# Sequence changes in a nanobody designed against 8-oxo-dGTP diphosphatase

The target was a bacterial 8-oxo-dGTP diphosphatase: MLPIIVTAAILREGETVLITRRPLQSKHGGLWEFPGGKLDPNETPQEGLRRELREELGIDSEVGDIFEVVYFRYPQTPVLILAYECRHLDGVIQNIEVSEHRWVPVTELHRYDILPADAPIIARLQR

The starting nanobody, numbered sequentially along its chain, was: QVQLQESGGGLVQAGGSLRLSCAASGSVSSIITMGWYRQAPGKEREFVAGISRSGTTEYADSVKGRFTISRDNAKNTVYLQMNSLKPEDTAVYYCAVIDAGMGPGSSSGDDDFDYWGQGTQVTVSS

Structure prediction before any mutation:
């Protein structure tokens, strides 16, 4: 089975990184994640990630280099996460399609119920 | 491998109160979000309230200010305190949970919760 391709943004301010929480009634609701989402047809991962950041948070962003690639095997569907370094260019962060956002020190990420598939991203952030 | 058991439904006069409970058992360590949906006769199932493991809550607009969701993480039990009940609150109430270990499904619709209870009837007489 081919994995679902998912993008994720590593947005930093100093020693903090941005995480968002899904609405409680959505899939994985109540879990925290790095902002992003599934690719739509006919878009590059970078285009998809910029779209997701605008849709979820109302911001314009620059998508830079790949930060980490994670293959994760959920029981029913594997995912392939393409995590990119990103920079906030414009817009005030709003909770449009997320229930909450937070700038969290990378050393404090363990305090949050973060998606299991994001563990390698967290590990790399803390190196 | 999660089993959900609802209780606390019944018949109540308009303006009255009920408290629903739902205990989760089985493989409960990865339950993140617990919540309640309801379905009235001839209507689609609708979200009522949800609560995350950290205690953050969300409510449908139709119940805000009247219903309160809470949970006991040690008992893996979610509660719905329903005050100021109205005849339009009459429905079967379903407990549901989100499990961090379950992956994305093919559906993005109303089946985003991973496990569902059998439901408990709430009837509010005028």
């Amino acid at each position: 089975m081919l994995p679902i391709i998912v993008t994720a943004a590593i947005l930093r301010e100093g020693e903090t990184v941005l995480i968002t929480r899904r609405p409680l009634q959505s899939k994985h609701g109540g879990l925290w994640e790095f902002p992003g989402g599934k690719l739509d047809p006919n878009e590059t991962p970078q285009e998809g990630l910029r779209r997701e950041l605008r849709e979820e948070l109302g911001i314009d962003s620059e998508v830079g280099d790949i930060f980490e690639v994670v293959y994760f095997r959920y029981p029913q569907t594997p995912v392939l996460i393409l995590a990119y370094e990103c920079r906030h260019l414009d817009g005030v962060i709003q909770n449009i399609e997320v229930s909450e956002h937070r700038w969290v020190p990378v050393t404090e990420l363990h305090r949050y119920d973060i998606l299991p598939a994001d563990a390698p991203i967290i590990a790399r952030l803390q190196r | 491998q999660v089993q959900l058991q609802e209780s606390g439904g019944g018949l109540v006069q308009a303006g009255g109160s009920l408290r629903l409970s739902c205990a989760a058992s089985g493989s409960v360590s990865s339950i993140i979000t617990m919540g309640w949906y309801r379905q009235a006769p001839g209507k689609e199932r609708e979200f009522v309230a949800g609560i995350s493991r950290s205690g953050t809550t969300e409510y449908a607009d139709s119940v805000k200010g009247r219903f309160t969701i809470s949970r006991d993480n040690a008992k893996n039990t979610v509660y719905l305190q329903m005050n100021s009940l109205k005849p339009e609150d009459t429905a079967v109430y379903y407990c549901a949970v989100i499990d961090a270990g379950m992956g994305p499904g093919s559906s993005s619709g109303d089946d985003d919760f991973d496990y569902w209870g059998q439901g408990t009837q709430v009837t509010v007489s005028s």

All structures and outcomes here were computed, so they are presumably reasonable guesses rather than measurements.

## 1. Asp112 to Asn

Asp112, in the binder's CDR3 loop, rested against target Ser26. Carrying Asn there, the predicted complex appeared more stable, and this mutant became the working design. Asn112 kept that contact, added one with target Lys27 and hydrogen-bonded to the backbone of target Gln25. An amide can donate a hydrogen bond where a carboxylate cannot, which probably suited this loop.

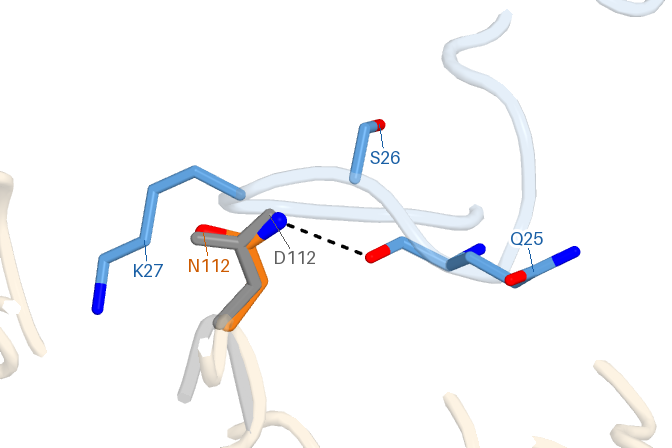
Asp112 to Asn, with the old side chain gray, the new one orange, and target Gln25, Ser26 and Lys27 blue. These views use one predicted model apiece and draw its polar contacts as dashes; some don't hold up in repeat predictions, and the text doesn't count them.

## 2. Ile98 to Tyr, Asp99 to Leu, Pro104 to Thr

In CDR3, Ile98 lay against target His28 and Gly29, Asp99 grazed that histidine, and Pro104 met target Ile4, Tyr74 and Val79. Engineered into the working design, these replacements greatly loosened predicted binding and were dropped. No reliable arrangement of the complex emerged, so contacts could not identify the cause.

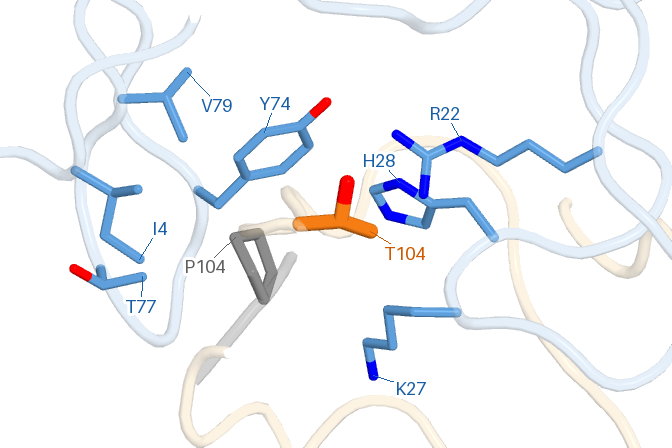
Pro104 to Thr, laid onto the earlier design's pose, near target Ile4, Tyr74 and Val79.

## 3. Ile98 to Tyr

This mutant changed only Ile98, the binder's contact with target His28 and Gly29. It looked like a large step backward in the prediction and was discarded. The binder again could not be placed with confidence. Tyr98 alone was enough to do this, perhaps because its ring was too bulky so close to the target's backbone.

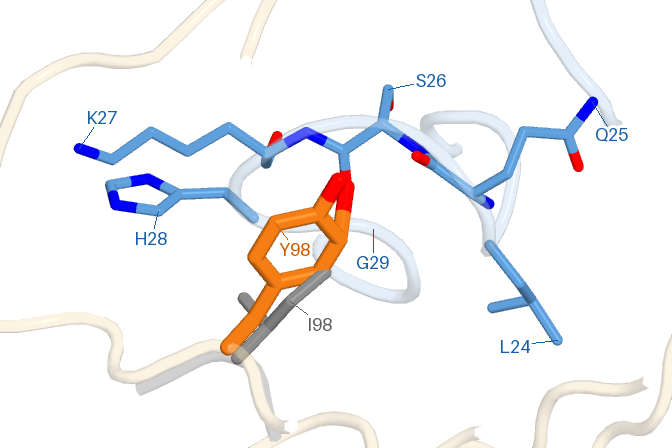
Ile98 to Tyr beside target residues Leu24 through Gly29.

## 4. Thr57 to Ser, Pro104 to Thr, Gly105 to Asn

Thr57 in CDR2 brushed target Leu24, Pro104 sat on target Ile4, Tyr74 and Val79, and Gly105 skimmed target Thr77. When it came to this trio, predicted binding got much worse, and the working design stood.

Ser57 still brushed Leu24, while Thr104 kept only Tyr74. Asn105 reached target Val6, Ile81 and Leu115 and hydrogen-bonded to target Arg22, Tyr74 and Asp118, but binder Thr56 lost its hydrogen bond to target Arg21. The new contacts evidently did not cover the costs, though no single replacement could be blamed.

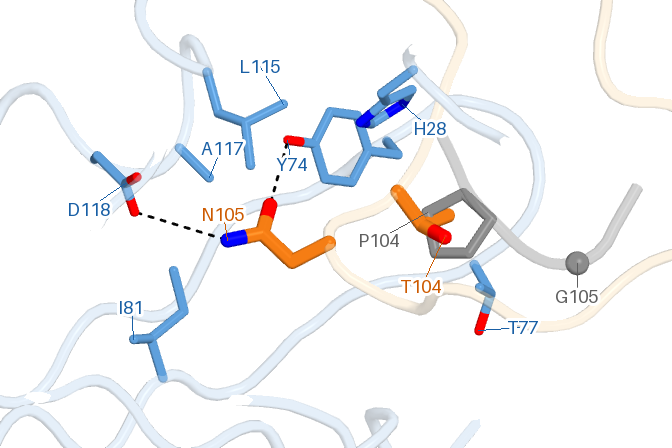
Pro104 to Thr and Gly105 to Asn near target Tyr74, Ile81, Leu115 and Asp118.

## 5. Thr33 to Tyr, Pro104 to Lys, Phe113 to Asn

Thr33 in CDR1 touched target Leu24 and hydrogen-bonded to the backbone of target Gly29. Pro104 occupied its hydrophobic patch, and Phe113 lightly met target Leu24 and Gln25. With these replacements included, the binder was expected to fall far short of the working design, so none was kept. No dependable pose was found; crowding at position 33 or charge at 104 might have contributed.

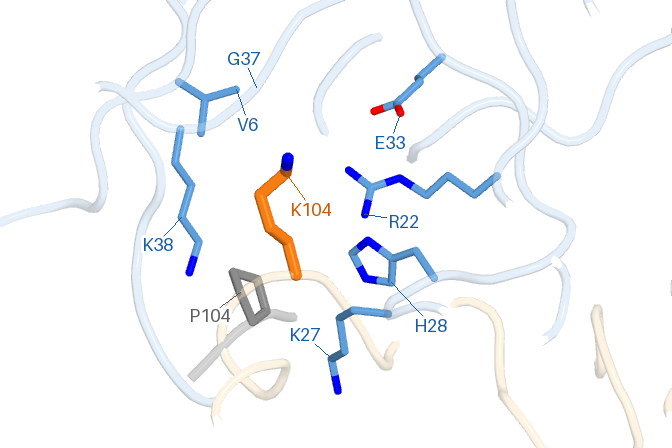
Pro104 to Lys, laid onto the earlier design's pose, near target Arg22, Glu33 and Lys38.

## 6. Phe113 to Tyr

Binder Phe113 made only glancing contact with target Leu24 and Gln25. With Tyr in its place, the modelled complex appeared more stable, and the replacement joined the working design. Tyr113 settled against both residues and hydrogen-bonded to the Leu24 backbone, while binder Glu58 regained a contact with target Pro23 lost in the first mutant. The added hydroxyl probably anchored the ring.

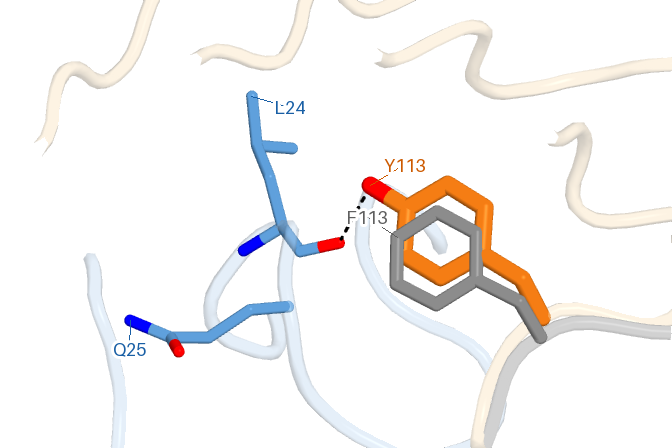
Phe113 to Tyr beside target Leu24 and Gln25.

## 7. Ser107 to Asp

Ser107 in CDR3 hydrogen-bonded to target Lys27. Built into the working design, Asp left predicted binding about the same and was not adopted. It had no lasting contact with the target, suggesting that the serine's bond had contributed little.

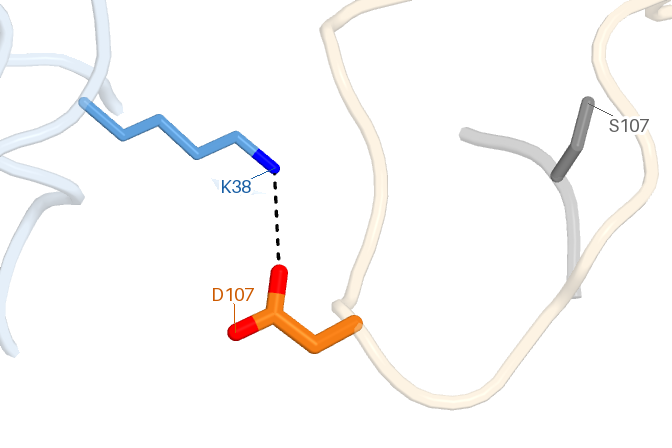
Ser107 to Asp near target Lys38, with the old binder laid onto the new pose.

## 8. Thr57 to Met

Binder Thr57 only just reached target Leu24. The Met mutant looked like a wash in the prediction, so Thr stayed. The longer, greasier side chain made the same marginal contact, so this position probably lay at the interface's edge.

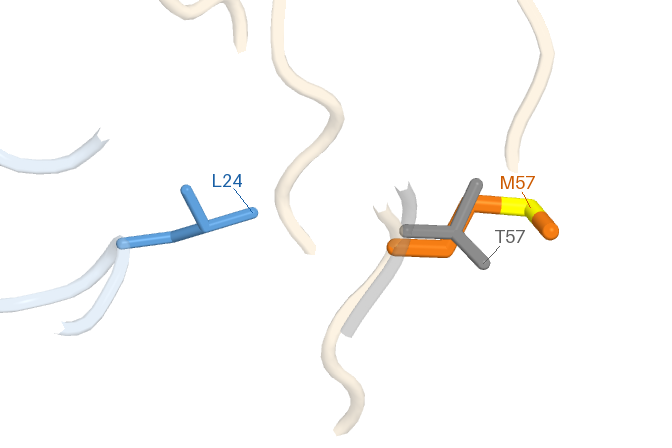
Thr57 to Met beside target Leu24.

## 9. Val28 to Thr, Ser106 to Ala, Asn112 to Asp

Val28 in CDR1 had no consistent partner, and Ser106 grazed target Gln76. Asn112 held target Ser26, Lys27 and the Gln25 backbone. For this combination, predicted binding got worse, and it was set aside. Neither Thr28 nor Ala106 engaged the target steadily, and Asp112 retained only Lys27. Reversing the first mutant's gain was the likeliest cause, although the other replacements were not tested alone.

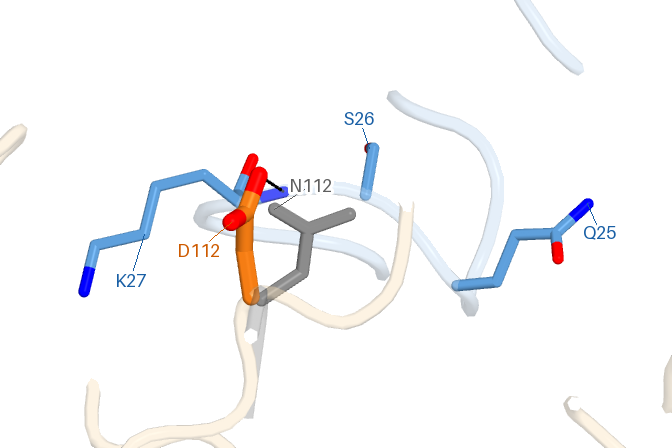
Asn112 to Asp beside target Gln25, Ser26 and Lys27.

## 10. Asp111 to Phe

Asp111 in CDR3 used its own backbone to hydrogen-bond to target Lys27. As long as Phe was included, the binder was predicted to underperform the working design, so Asp remained. Phe111 found no stable contact, and binder Tyr113 lost its packing against target Gln25. Since Phe has the same backbone groups, the side chain probably acted by changing the loop's shape.

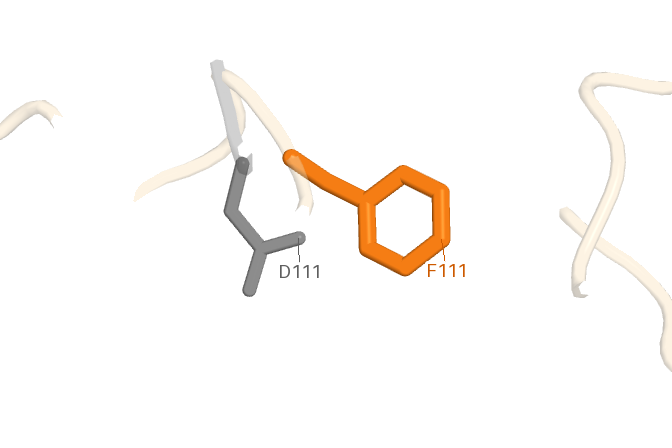
Asp111 to Phe, with no target residue close enough to draw.

## 11. Gly109 to Lys

Gly109 in CDR3 made no persistent contact with the target. Carrying Lys, the computed complex appeared about as stable as before, and the working design was unchanged. Lys109 found no partner either, and presumably faced solvent.

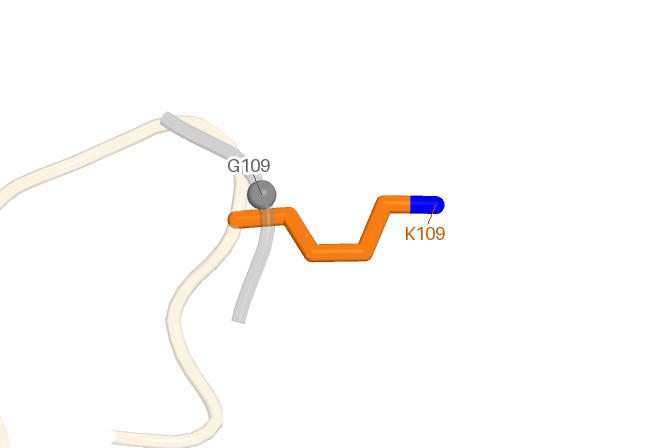
Gly109 to Lys, with no target residue near enough to show.

## 12. Ser106 to Trp

Ser106 in CDR3 skimmed target Gln76. Introduced into the working design, Trp loosened predicted binding and was not retained. It lay against target Ile4, Val6, Lys38 and Val79, and binder Arg53 gained packing with target Asp113, but binder Pro104 lost target Val79. Accommodating the large ring may have cost more than its contacts returned.

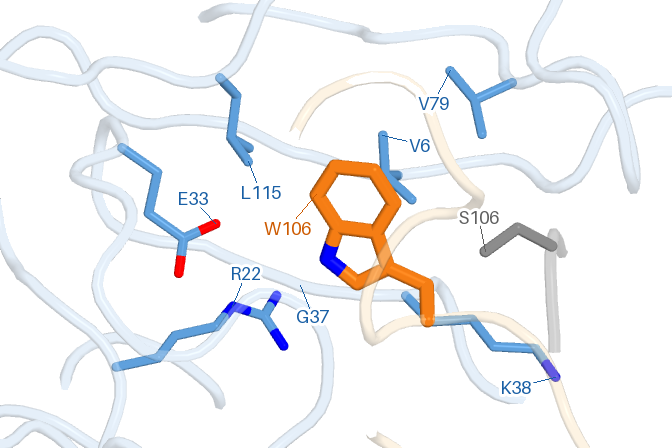
Ser106 to Trp near target Val6, Lys38 and Val79, with the old binder laid onto the new pose.

## 13. Glu58 to Gln, Pro104 to Asn, Tyr113 to Trp

Binder Glu58 and Tyr113 both touched target Leu24 and hydrogen-bonded to its backbone, also meeting target Pro23 and Gln25, respectively. Pro104 rested on target Ile4, Tyr74 and Val79. Frankly, this mutant looked like a major setback in the prediction, and it was dropped. It had no trustworthy pose. Disturbing both bonds to Leu24 was a plausible cause, but could not be separated from the change at 104.

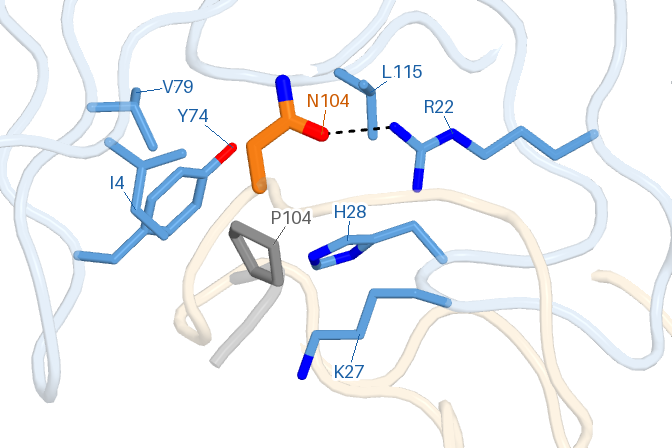
Pro104 to Asn near target Ile4, Tyr74 and Val79.

## 14. Ile51 to Val, Ala100 to Asn, Pro104 to Val

Ile51 in CDR2 brushed target Leu24, Ala100 in CDR3 sat against target Leu31 and Pro116, and Pro104 held its usual patch. When it came to these replacements, predicted binding got better, and all three entered the working design.

Val51 still brushed Leu24, Asn100 only grazed the alanine's partners, and Val104 moved to target Pro75. Meanwhile, binder Ser52 gained contact with target Leu24, and binder Ser54 hydrogen-bonded to target Arg21. A better-seated CDR2 might explain the gain, but no individual replacement could take the credit.

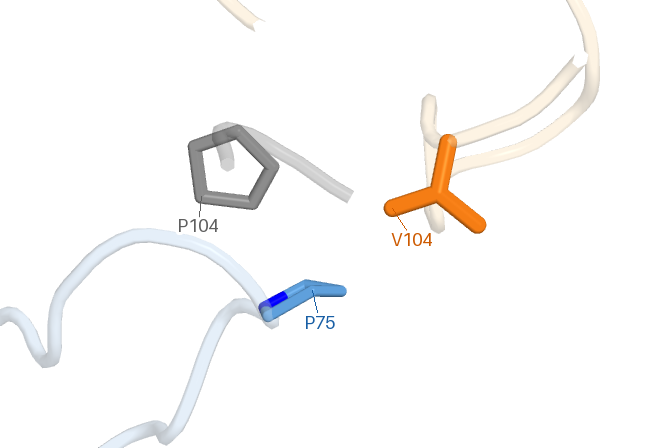
Pro104 to Val beside target Pro75, with the old binder laid onto the new pose.

## 15. Ser52 to Asn, Ile98 to Leu, Asp99 to Glu

Binder Ser52 now touched target Leu24, Ile98 lay on target His28 and Gly29, and Asp99 grazed target Leu31. With all three replaced, the binder was expected to trail the working design badly, and the mutant was discarded. No convincing pose emerged. The changes were chemically mild, so shape may have mattered, though at which position was unclear.

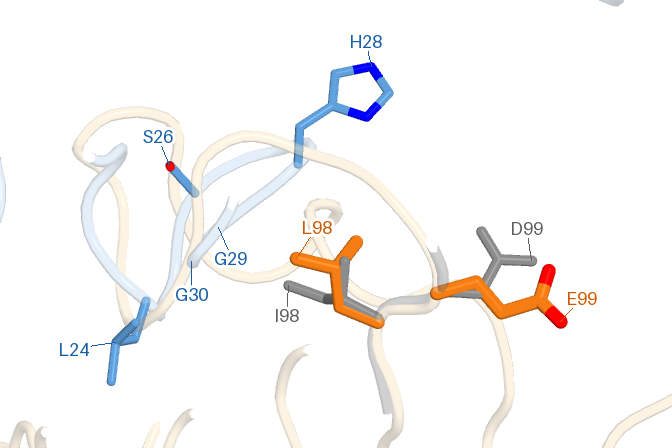
Ile98 to Leu and Asp99 to Glu, laid onto the earlier design's pose, near target His28, Gly29 and Gly30.

## 16. Ile98 to Val, Asn100 to Tyr, Asn112 to Ser

Binder Ile98 contacted target His28 and Gly29, Asn100 skimmed target Leu31 and Pro116, and Asn112 held target Gln25 through Lys27. Carrying these replacements, the modelled complex appeared far less stable, and the working design stood.

Val98 kept its partners, and Ser112 kept the backbone bond but lost Lys27. Tyr100 pressed against Leu31 and Pro116 and hydrogen-bonded to the backbone of target Ile114. The binder also shifted on the target, possibly to fit the tyrosine, although the replacements' effects could not be separated.

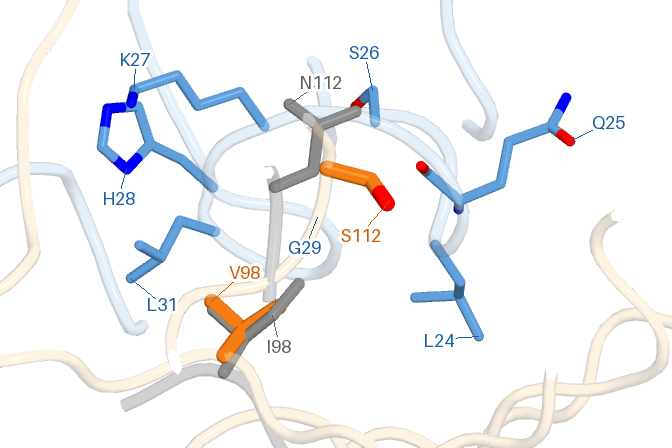
Asn112 to Ser and Ile98 to Val beside target Leu24 through Gly29 and Leu31.

## What the predictions favored

The best design was mutant 14, predicted to bind far better than the start. It carried Ile51 to Val, Ala100 to Asn, Pro104 to Val, Asp112 to Asn and Phe113 to Tyr.

Its sequence was: QVQLQESGGGLVQAGGSLRLSCAASGSVSSIITMGWYRQAPGKEREFVAGVSRSGTTEYADSVKGRFTISRDNAKNTVYLQMNSLKPEDTAVYYCAVIDNGMGVGSSSGDDNYDYWGQGTQVTVSS

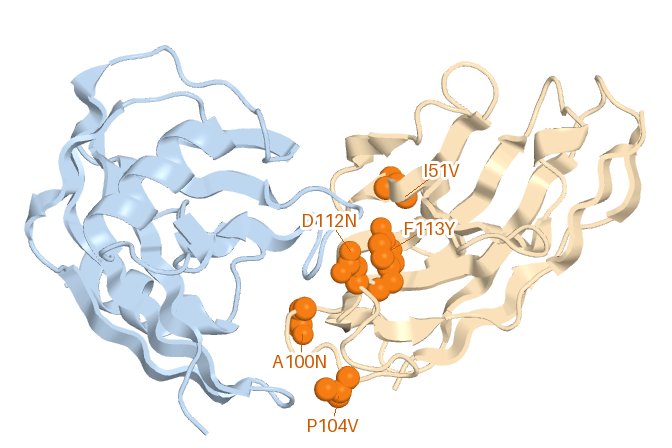
The final complex, with the target pale blue, the binder pale orange, and side chains that differ from the start as orange spheres.

The predictions favored a binder that gripped the target from Arg21 to Leu31, especially through hydrogen bonds to its backbone. The clearest preferences were a neutral amide at binder position 112 and a hydroxyl-bearing ring at 113. Binder Thr33 and Glu58 also bonded to that backbone, while Ile32, Phe47, Ser52 and Ile98 supplied packing. The binder's small hydroxyl residues Ser54 and Thr56 engaged target Arg21, and its positively charged Arg53 formed a salt bridge with target Asp113.

The predictions also favored keeping binder Ile98, since every mutant that changed it fared far worse, though only Tyr was tested alone. Binder positions 57, 107 and 109 tolerated their single replacements without benefit. Position 104 worked with nonpolar Pro or Val, while polar residues there were seen only in combinations that fared poorly. The clearest things to avoid were bulky aromatics at binder positions 98, 106 and 111, and added contacts that came at the expense of the existing grip.